# Replacements in an antibody Fv against Drosophila GH19277

The target was Drosophila GH19277, or possibly one domain of it: MSDPRIRYLKKLTNTVLFLLNRQQFHMHQIDVEQDRLKASINRSEANHKKLEHMNLIREYQLLLTECSSQLDKQQKKLYKYLEMHPDLEDVKLYQQADSDSKDSLSTA

The starting design was an antibody Fv: VH: QVQLVQSGAEVKKPGASVKVSCKAFGGTFTLAAIHWVRQAPGQGLEWVGWILLVLGITNYAQKFQGRVTMTRDTSISTAYMELSRLRSDDTAVYYCARSRLLGPHLDIWGQGTMVTVSS VL: DIQMTQSPSSVSASVGDRVTIACRASESVSNKLNWYQQRPGKAPQLLIYAASSLQSGVPSRFSGSGSGTDFTLTINSLQPEDFATYYCQQDKYNLATFGGGTKLEIK

Structure prediction before any mutation:
Amino acid sequence: MSDPRIRYLKKLTNTVLFLLNRQQFHMHQIDVEQDRLKASINRSEANHKKLEHMNLIREYQLLLTECSSQLDKQQKKLYKYLEMHPDLEDVKLYQQADSDSKDSLSTA
Amino acid sequence: QVQLVQSGAEVKKPGASVKVSCKAFGGTFTLAAIHWVRQAPGQGLEWVGWILLVLGITNYAQKFQGRVTMTRDTSISTAYMELSRLRSDDTAVYYCARSRLLGPHLDIWGQGTMVTVSS
Amino acid sequence: DIQMTQSPSSVSASVGDRVTIACRASESVSNKLNWYQQRPGKAPQLLIYAASSLQSGVPSRFSGSGSGTDFTLTINSLQPEDFATYYCQQDKYNLATFGGGTKLEIK
């Protein structure tokens, strides 16, 4: 691939995919800690244990917010680039792995 | 011009599974996500989930978690949705729809696949 | 989970009328709100994305406004082909939630 526009498009796409994967990971972290907090309340555990879960939820929510802001910025950049180079819309950037079991966060 | 063409209508019994296909014509598969949206007779649209075609990453609506599996085969430009342990309230038209990247909007829709679940 | 509420659930109007349809999110979705038209027996079609951006090929009599939690779809000078059901949909965090729909009927 010698076209510098394709190299740049791939760089933008990799950035978007990385941030998307990170966003999904933070959403999962929040779900897990919310379940742990619910279980801690149901067991009537000590307040410091419940507070640990609450603090992690807040920390992950801040990370999710920052990641989502960066993702929005990079998606806008990608869309603008494709508008300037519509011939690149259909370019194949990646070889597909076989259709089985490359896992998503939601199926694992 | 991109088109999404879905597999034909299915009639299933409660407890069975159904697998609906969605084939893309005239466009790239690389940067697309395929969403699945269903509509029970006389009802509104209900989002089932999405699959990001390049990496096979999925996200399912909580209601369908554990019963739905989305897959793809980019060699034939096709995405699949499989719904298991069917019950009568799964009777609906199932649409596939494309976004160019996850999130902003569903700009291309398939024609829909009627799935009827009856004893 | 973010819930989307549309109002009214149905509206009757005449050709040439101005129609306004509301959509409210249970929490802020910033501008991540889209509008779809579904004619009877057909798949939905995108009208408006990012709250106010008109999809290519959609007539200019359609417009969207709002941000945060409150959004509006407006149809100026209603045409016979506009009798359909309209859905809002949020896409915050790359999830999707549809409103219940608003059926637009000829008076």
């Amino acid at each position: 691939m010698s076209d510098p526009r394709i190299r740049y498009l791939k760089k933008l796409t990799n950035t978007v995919l990385f941030l998307l994967n990170r966003q999904q990971f933070h959403m999962h972290q929040i779900d897990v800690e919310q379940d742990r907090l619910k279980a801690s309340i149901n067991r009537s555990e000590a307040n410091h244990k419940k507070l640990e879960h609450m603090n992690l939820i807040r920390e992950y929510q801040l990370l999710l917010t920052e990641c989502s802001s960066q993702l929005d910025k990079q998606q806008k950049k990608l869309y603008k680039y494709l508008e300037m180079h519509p011939d690149l819309e259909d370019v194949k950037l990646y070889q597909q792995a076989d259709s089985d079991s490359k896992d998503s966060l939601s199926t694992a | 011009q991109v088109q999404l063409v879905q597999s034909g209508a299915e009639v299933k019994k409660p407890g069975a599974s159904v697998k609906v296909s969605c084939k893309a014509f005239g466009g790239t598969f690389t940067l697309a996500a395929i969403h699945w949206v269903r509509q029970a007779p006389g009802q509104g649209l209900e989002w089932v989930g999405w699959i990001l075609l390049v990496l096979g990453i999925t996200n399912y609506a909580q209601k369908f978690q554990g019963r739905v599996t989305m897959t793809r085969d980019t060699s034939i430009s096709t995405a699949y949705m499989e719904l298991s342990r069917l019950r009568s309230d799964d009777t609906a038209v199932y649409y596939c729809a494309r976004s160019r990247l996850l999130g902003p909007h569903l700009d291309i829709w398939g024609q829909g696949t009627m799935v009827t679940v009856s004893s | 989970d973010i819930q989307m509420t549309q109002s009214p659930s149905s509206v009757s109007a005449s050709v040439g009328d101005r129609v306004t349809i509301a959509c409210r999110a249970s929490e802020s979705v910033s501008n991540k709100l889209n509008w779809y038209q579904q004619r009877p027996g057909k798949a939905p079609q995108l009208l408006i994305y990012a709250a106010s951006s008109l999809q290519s090929g959609v007539p200019s009599r359609f417009s969207g406004s709002g941000s945060g939690t409150d959004f509006t779809l407006t149809i100026n000078s209603l045409q016979p082909e506009d009798f359909a059901t309209y859905y809002c949909q949020q896409d915050k965090y790359n999830l999707a939630t549809f409103g219940g729909g608003t059926k637009l009927e000829i008076k």

All structures and binding outcomes here were predicted by a model, not measured. Numbering is sequential along each chain. Binder residues are marked VH or VL, and unmarked residues belong to the target.

The Fv sat on a largely helical surface. VH Leu31 in CDR-H1 lay against Thr13 and Leu93, while CDR-H2 gathered around Leu17. In CDR-H3, VH Leu101 met Val16 and Leu78, VH Leu102 met Leu20, and VH Arg100 formed a salt bridge with Glu89. VL Lys32 paired with Asp72, and CDR-L3 covered Gln23, Met27 and Leu64. This design was the first lead, and each mutant was made from the current lead and compared with it.

1. Computed scoring placed VH L31Y about level with the current lead. The tyrosine kept the leucine's contacts with Thr13 and Leu93 and also reached Leu9 and Leu82. This mostly nonpolar patch seemed to have room for a ring, but the added contacts brought no clear benefit, and leucine stayed.

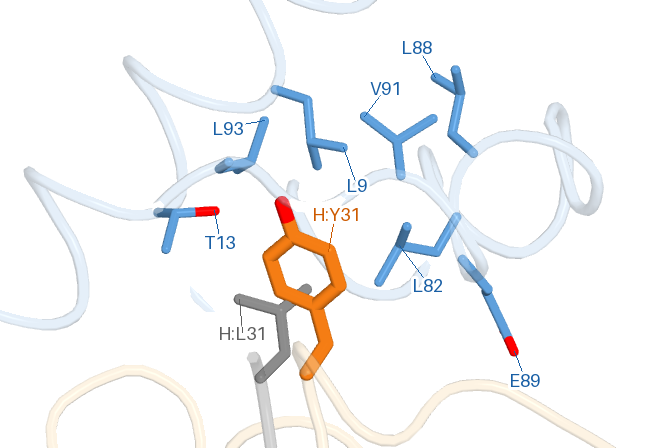
VH L31Y, with the old side chain gray, the new one orange, and target residues including Leu9, Thr13, Leu82 and Leu93 blue. Throughout, dashed lines are the polar contacts of just the one model drawn; only those that persist from model to model count as bonds in the text.

2. Edited by VL N94D, the Fv was predicted to bind less strongly. The CDR-L3 asparagine had hydrogen-bonded to Gln23, and the mutant could not be placed reliably. Aspartate adds a charge and lacks the amide's hydrogen-bond donor, either of which may have hurt.

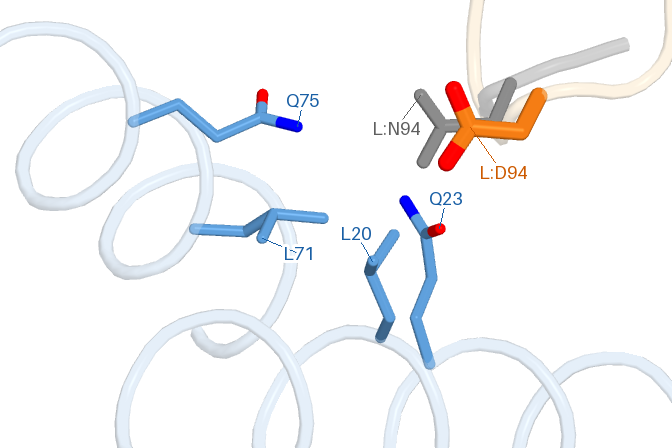
VL N94D among Leu20, Gln23, Leu71 and Gln75.

3. When VH L31G was applied, modelled binding went down. The mutant's position was uncertain, but glycine has no side chain to lay against Thr13 and Leu93, so lost packing was a likely cause.

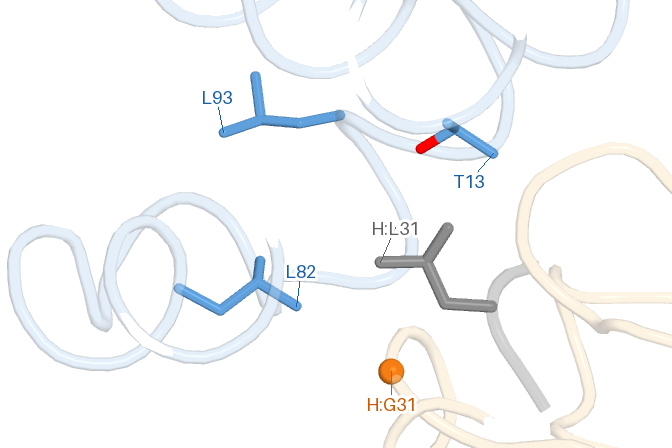
VH L31G near Thr13, Leu82 and Leu93.

4. The prediction for VL K32V fell below the current lead. No dependable pose emerged, but a short, neutral valine could not reproduce the lysine's salt bridge to Asp72, suggesting that this charge pair mattered.

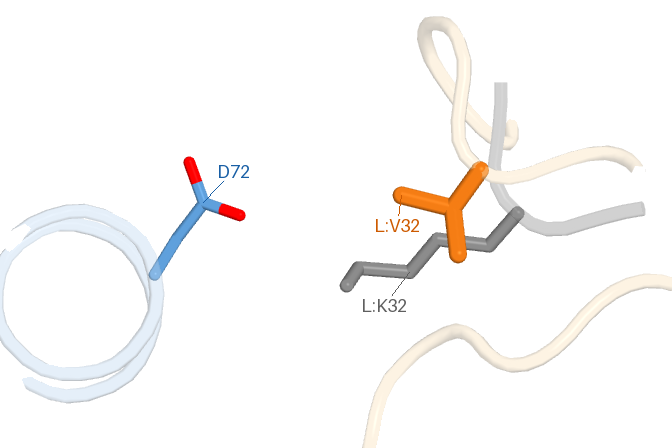
VL K32V beside Asp72.

5. With VL Y93S, the Fv was expected to bind less strongly. The tyrosine had rested on Met27 and Leu64. Small, polar serine probably could not cover these hydrophobic side chains, although the mutant's contacts remained unclear.

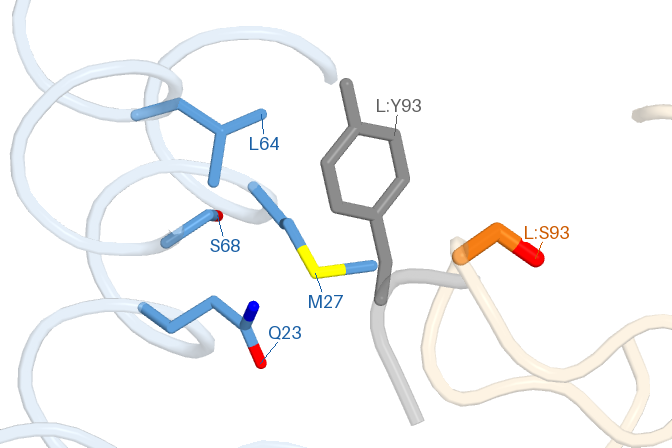
VL Y93S laid onto the earlier design's pose, with Gln23, Met27, Leu64 and Ser68.

6. When VH L102T was applied, predicted binding went up greatly. The leucine had touched Leu20, with its backbone hydrogen-bonded to Gln75; the threonine lay against Leu78 and Tyr79 instead. VL Tyr93 gained packing with Gln23 and a backbone hydrogen bond to Gln24, while VH Leu31 lost Thr13, VH Arg100 lost Tyr79 and VH Leu101 lost Val16. The smaller, branched side chain may have let CDR-H3 settle more comfortably against the helices. This mutant became the current lead.

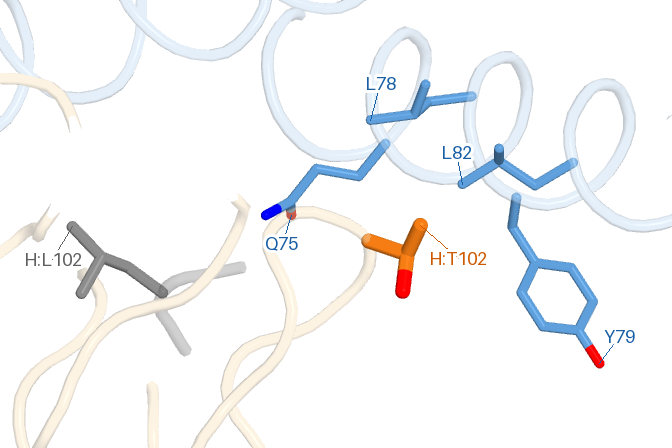
VH L102T, with the old binder laid onto the new pose, near Gln75, Leu78, Tyr79 and Leu82.

7. Modelling put VH L53F roughly level with the current lead. Neither side chain at this CDR-H2 position touched the target consistently, which may explain the tolerance. Elsewhere, VH Thr28 lost its packing against Asp90. The replacement was not kept.

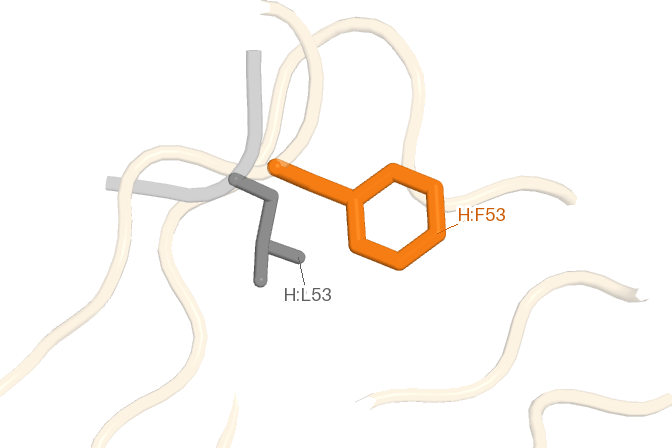
VH L53F, with no target residue close enough to be drawn.

8. Carrying VH P104T, the Fv was predicted to bind less strongly. The proline had no stable target contact in the current lead, and neither did the threonine, yet the pose moved. VH Thr102 left Leu78 and Tyr79, which VH Leu101 and VH Arg100 respectively took up, and VH Leu101 lost its backbone hydrogen bond to Gln75. Proline's rigidity had probably supported the shape of CDR-H3.

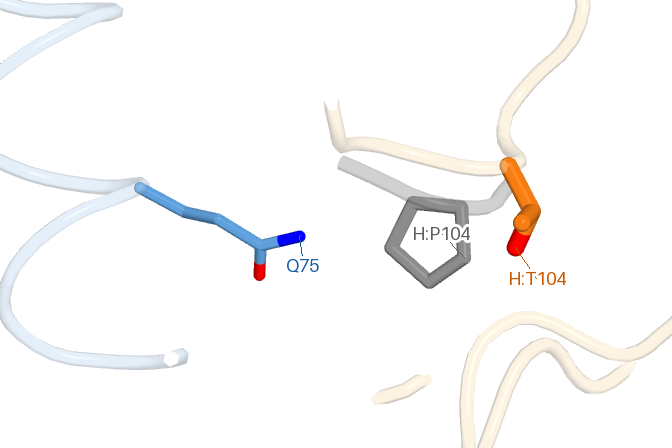
VH P104T near Gln75.

9. When VH L101Y was introduced, computed binding dropped steeply. The leucine had pressed against Leu17 while its backbone bonded to Gln75. The mutant gave no trustworthy pose; plausibly, a bulky ring with a polar tip did not fit this hydrophobic site.

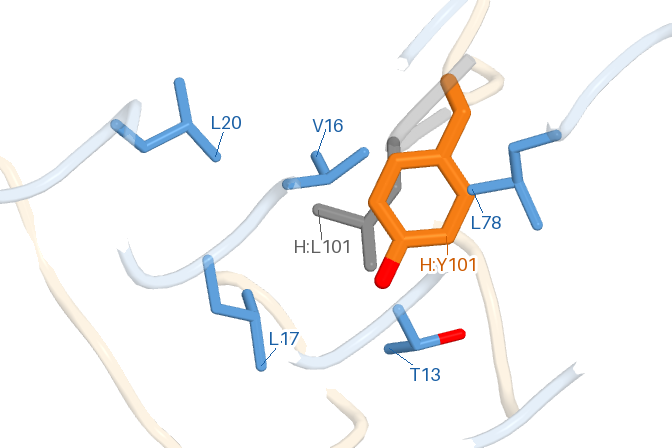
VH L101Y among Thr13, Val16, Leu17, Leu20 and Leu78.

10. The model ranked VH G56L below the current lead. Neither residue held a lasting contact with the target. VH Thr30 gained packing with Leu93, but VL Tyr93 lost its backbone hydrogen bond to Gln24, so the cost may have been indirect.

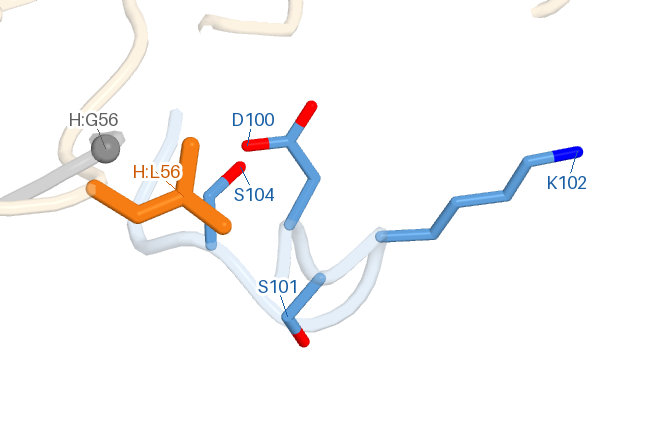
VH G56L near Asp100, Ser101, Lys102 and Ser104.

11. Edited by VH G56K, the Fv was expected to bind about as strongly. Lysine also found no regular partner, though the pose shifted and VH Thr28 came away from Asp90. Glycine therefore seemed dispensable, and the contacts did not settle why leucine had fared worse. The current lead was unchanged.

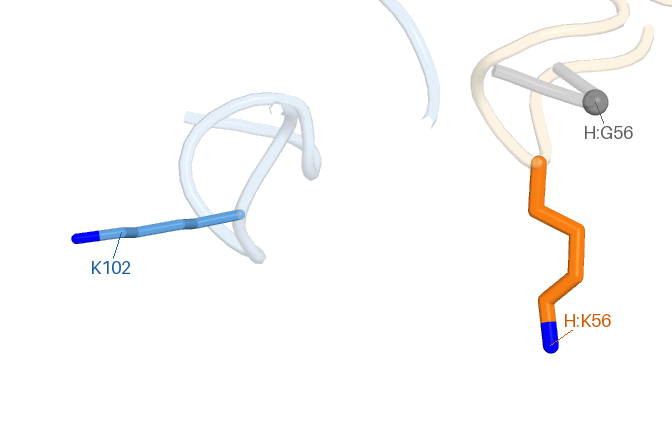
VH G56K near Lys102.

12. With VH L52I applied, predicted binding rose. The leucine had leaned on Leu17, whereas the isoleucine met Leu20. Moving the branch nearer the backbone preserved size and hydrophobicity and may have improved the fit to this leucine-rich helix face. The replacement was carried forward.

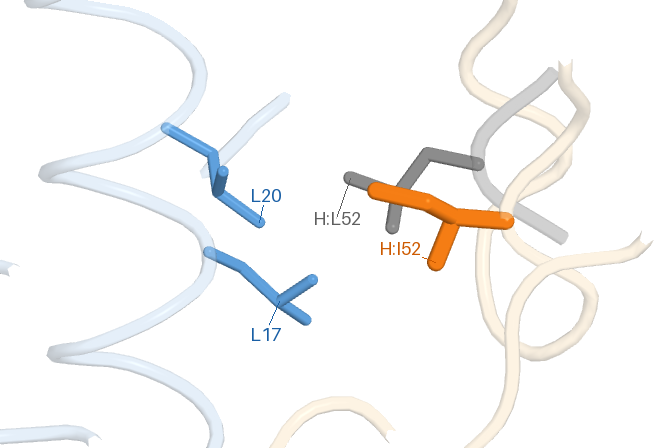
VH L52I beside Leu17 and Leu20.

13. Computed scoring placed VH L55N above the current lead. The leucine had contacted Leu17 and Leu105, while the asparagine only grazed Leu17, and nearby VH Asn59 gained packing against Gln24. Reduced local contact did not itself explain the gain, but a polar residue may have let CDR-H2 sit more favorably. This replacement was also kept.

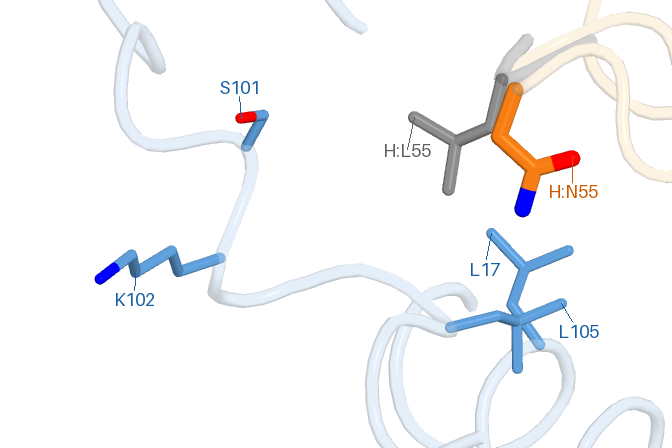
VH L55N with Leu17, Ser101, Lys102 and Leu105.

14. With VH L31V, the Fv was modelled as binding less strongly. The leucine had rested on Leu93, but the shorter valine merely brushed Thr13. Together with the tyrosine and glycine mutants, this suggested that the position needed enough length to reach Leu93.

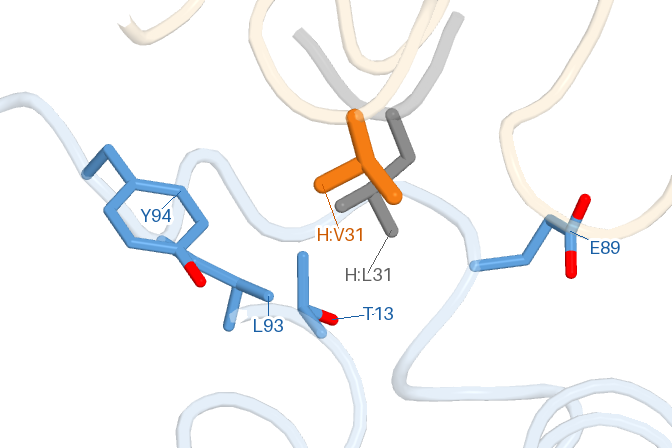
VH L31V among Thr13, Glu89, Leu93 and Tyr94.

15. When VH G103E was applied, predicted binding stayed about flat. The glycine had scarcely met Gln75, while the glutamate lay against Tyr79. VH Thr30 gained a hydrogen bond to the Val91 backbone, VH Leu31 reached Leu82 and VH Thr74 reached Tyr94, but VH Thr28 lost Asp90. Added contacts again gave no clear advantage, and glycine stayed.

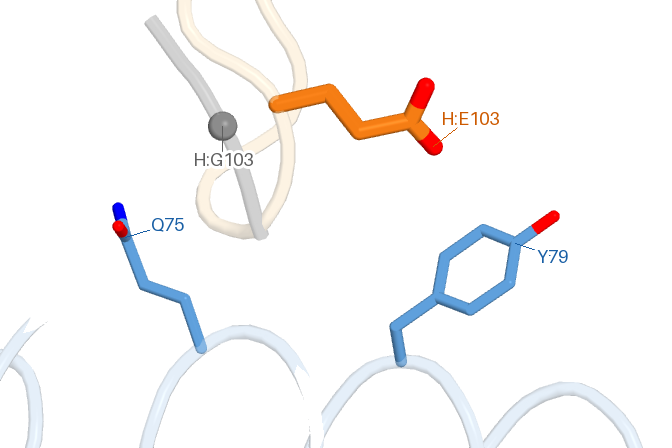
VH G103E beside Gln75 and Tyr79.

The best design carried VH L52I + L55N + L102T and was predicted to bind far better than the start: VH: QVQLVQSGAEVKKPGASVKVSCKAFGGTFTLAAIHWVRQAPGQGLEWVGWIILVNGITNYAQKFQGRVTMTRDTSISTAYMELSRLRSDDTAVYYCARSRLTGPHLDIWGQGTMVTVSS VL: DIQMTQSPSSVSASVGDRVTIACRASESVSNKLNWYQQRPGKAPQLLIYAASSLQSGVPSRFSGSGSGTDFTLTINSLQPEDFATYYCQQDKYNLATFGGGTKLEIK

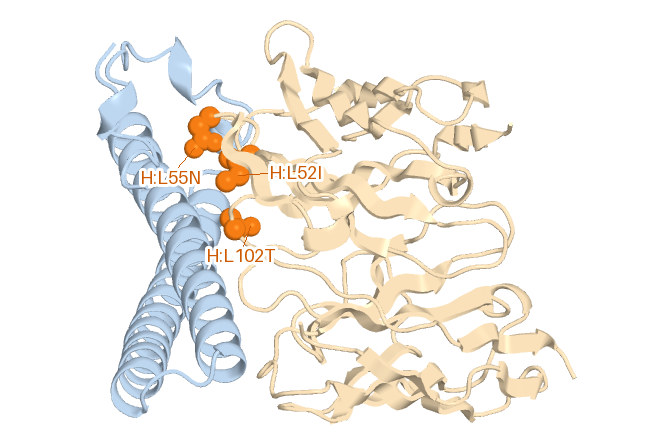
The whole final complex, with the target pale blue, the binder pale orange, and the side chains changed by VH L52I + L55N + L102T as orange spheres.

Against this target, the predictions favored closely fitted, moderately sized side chains on the helices: VH Leu101 against Leu17, VH Thr102 against Leu78 and Tyr79, and VH Ile52, which joined VH Val54 on Leu17 in the final model. They also favored at least leucine's reach at VH 31 for Leu93, polar asparagine over leucine at VH 55, and proline at VH 104, probably for loop shape.

In VL, they favored the positive charge of VL Lys32 opposite Asp72, the ring of VL Tyr93 over Met27 and Leu64, and the neutral amide of VL Asn94 beside Gln23. The salt bridge from VH Arg100 to Glu89 and the packing of VL Leu95 against Met27 were also present, though never tested directly.

The predictions argued most strongly against tyrosine at VH 101. They also disfavored shortening VH Leu31 or VL Tyr93, removing the charge at VL 32, adding a negative one at VL 94, and placing leucine at VH 56.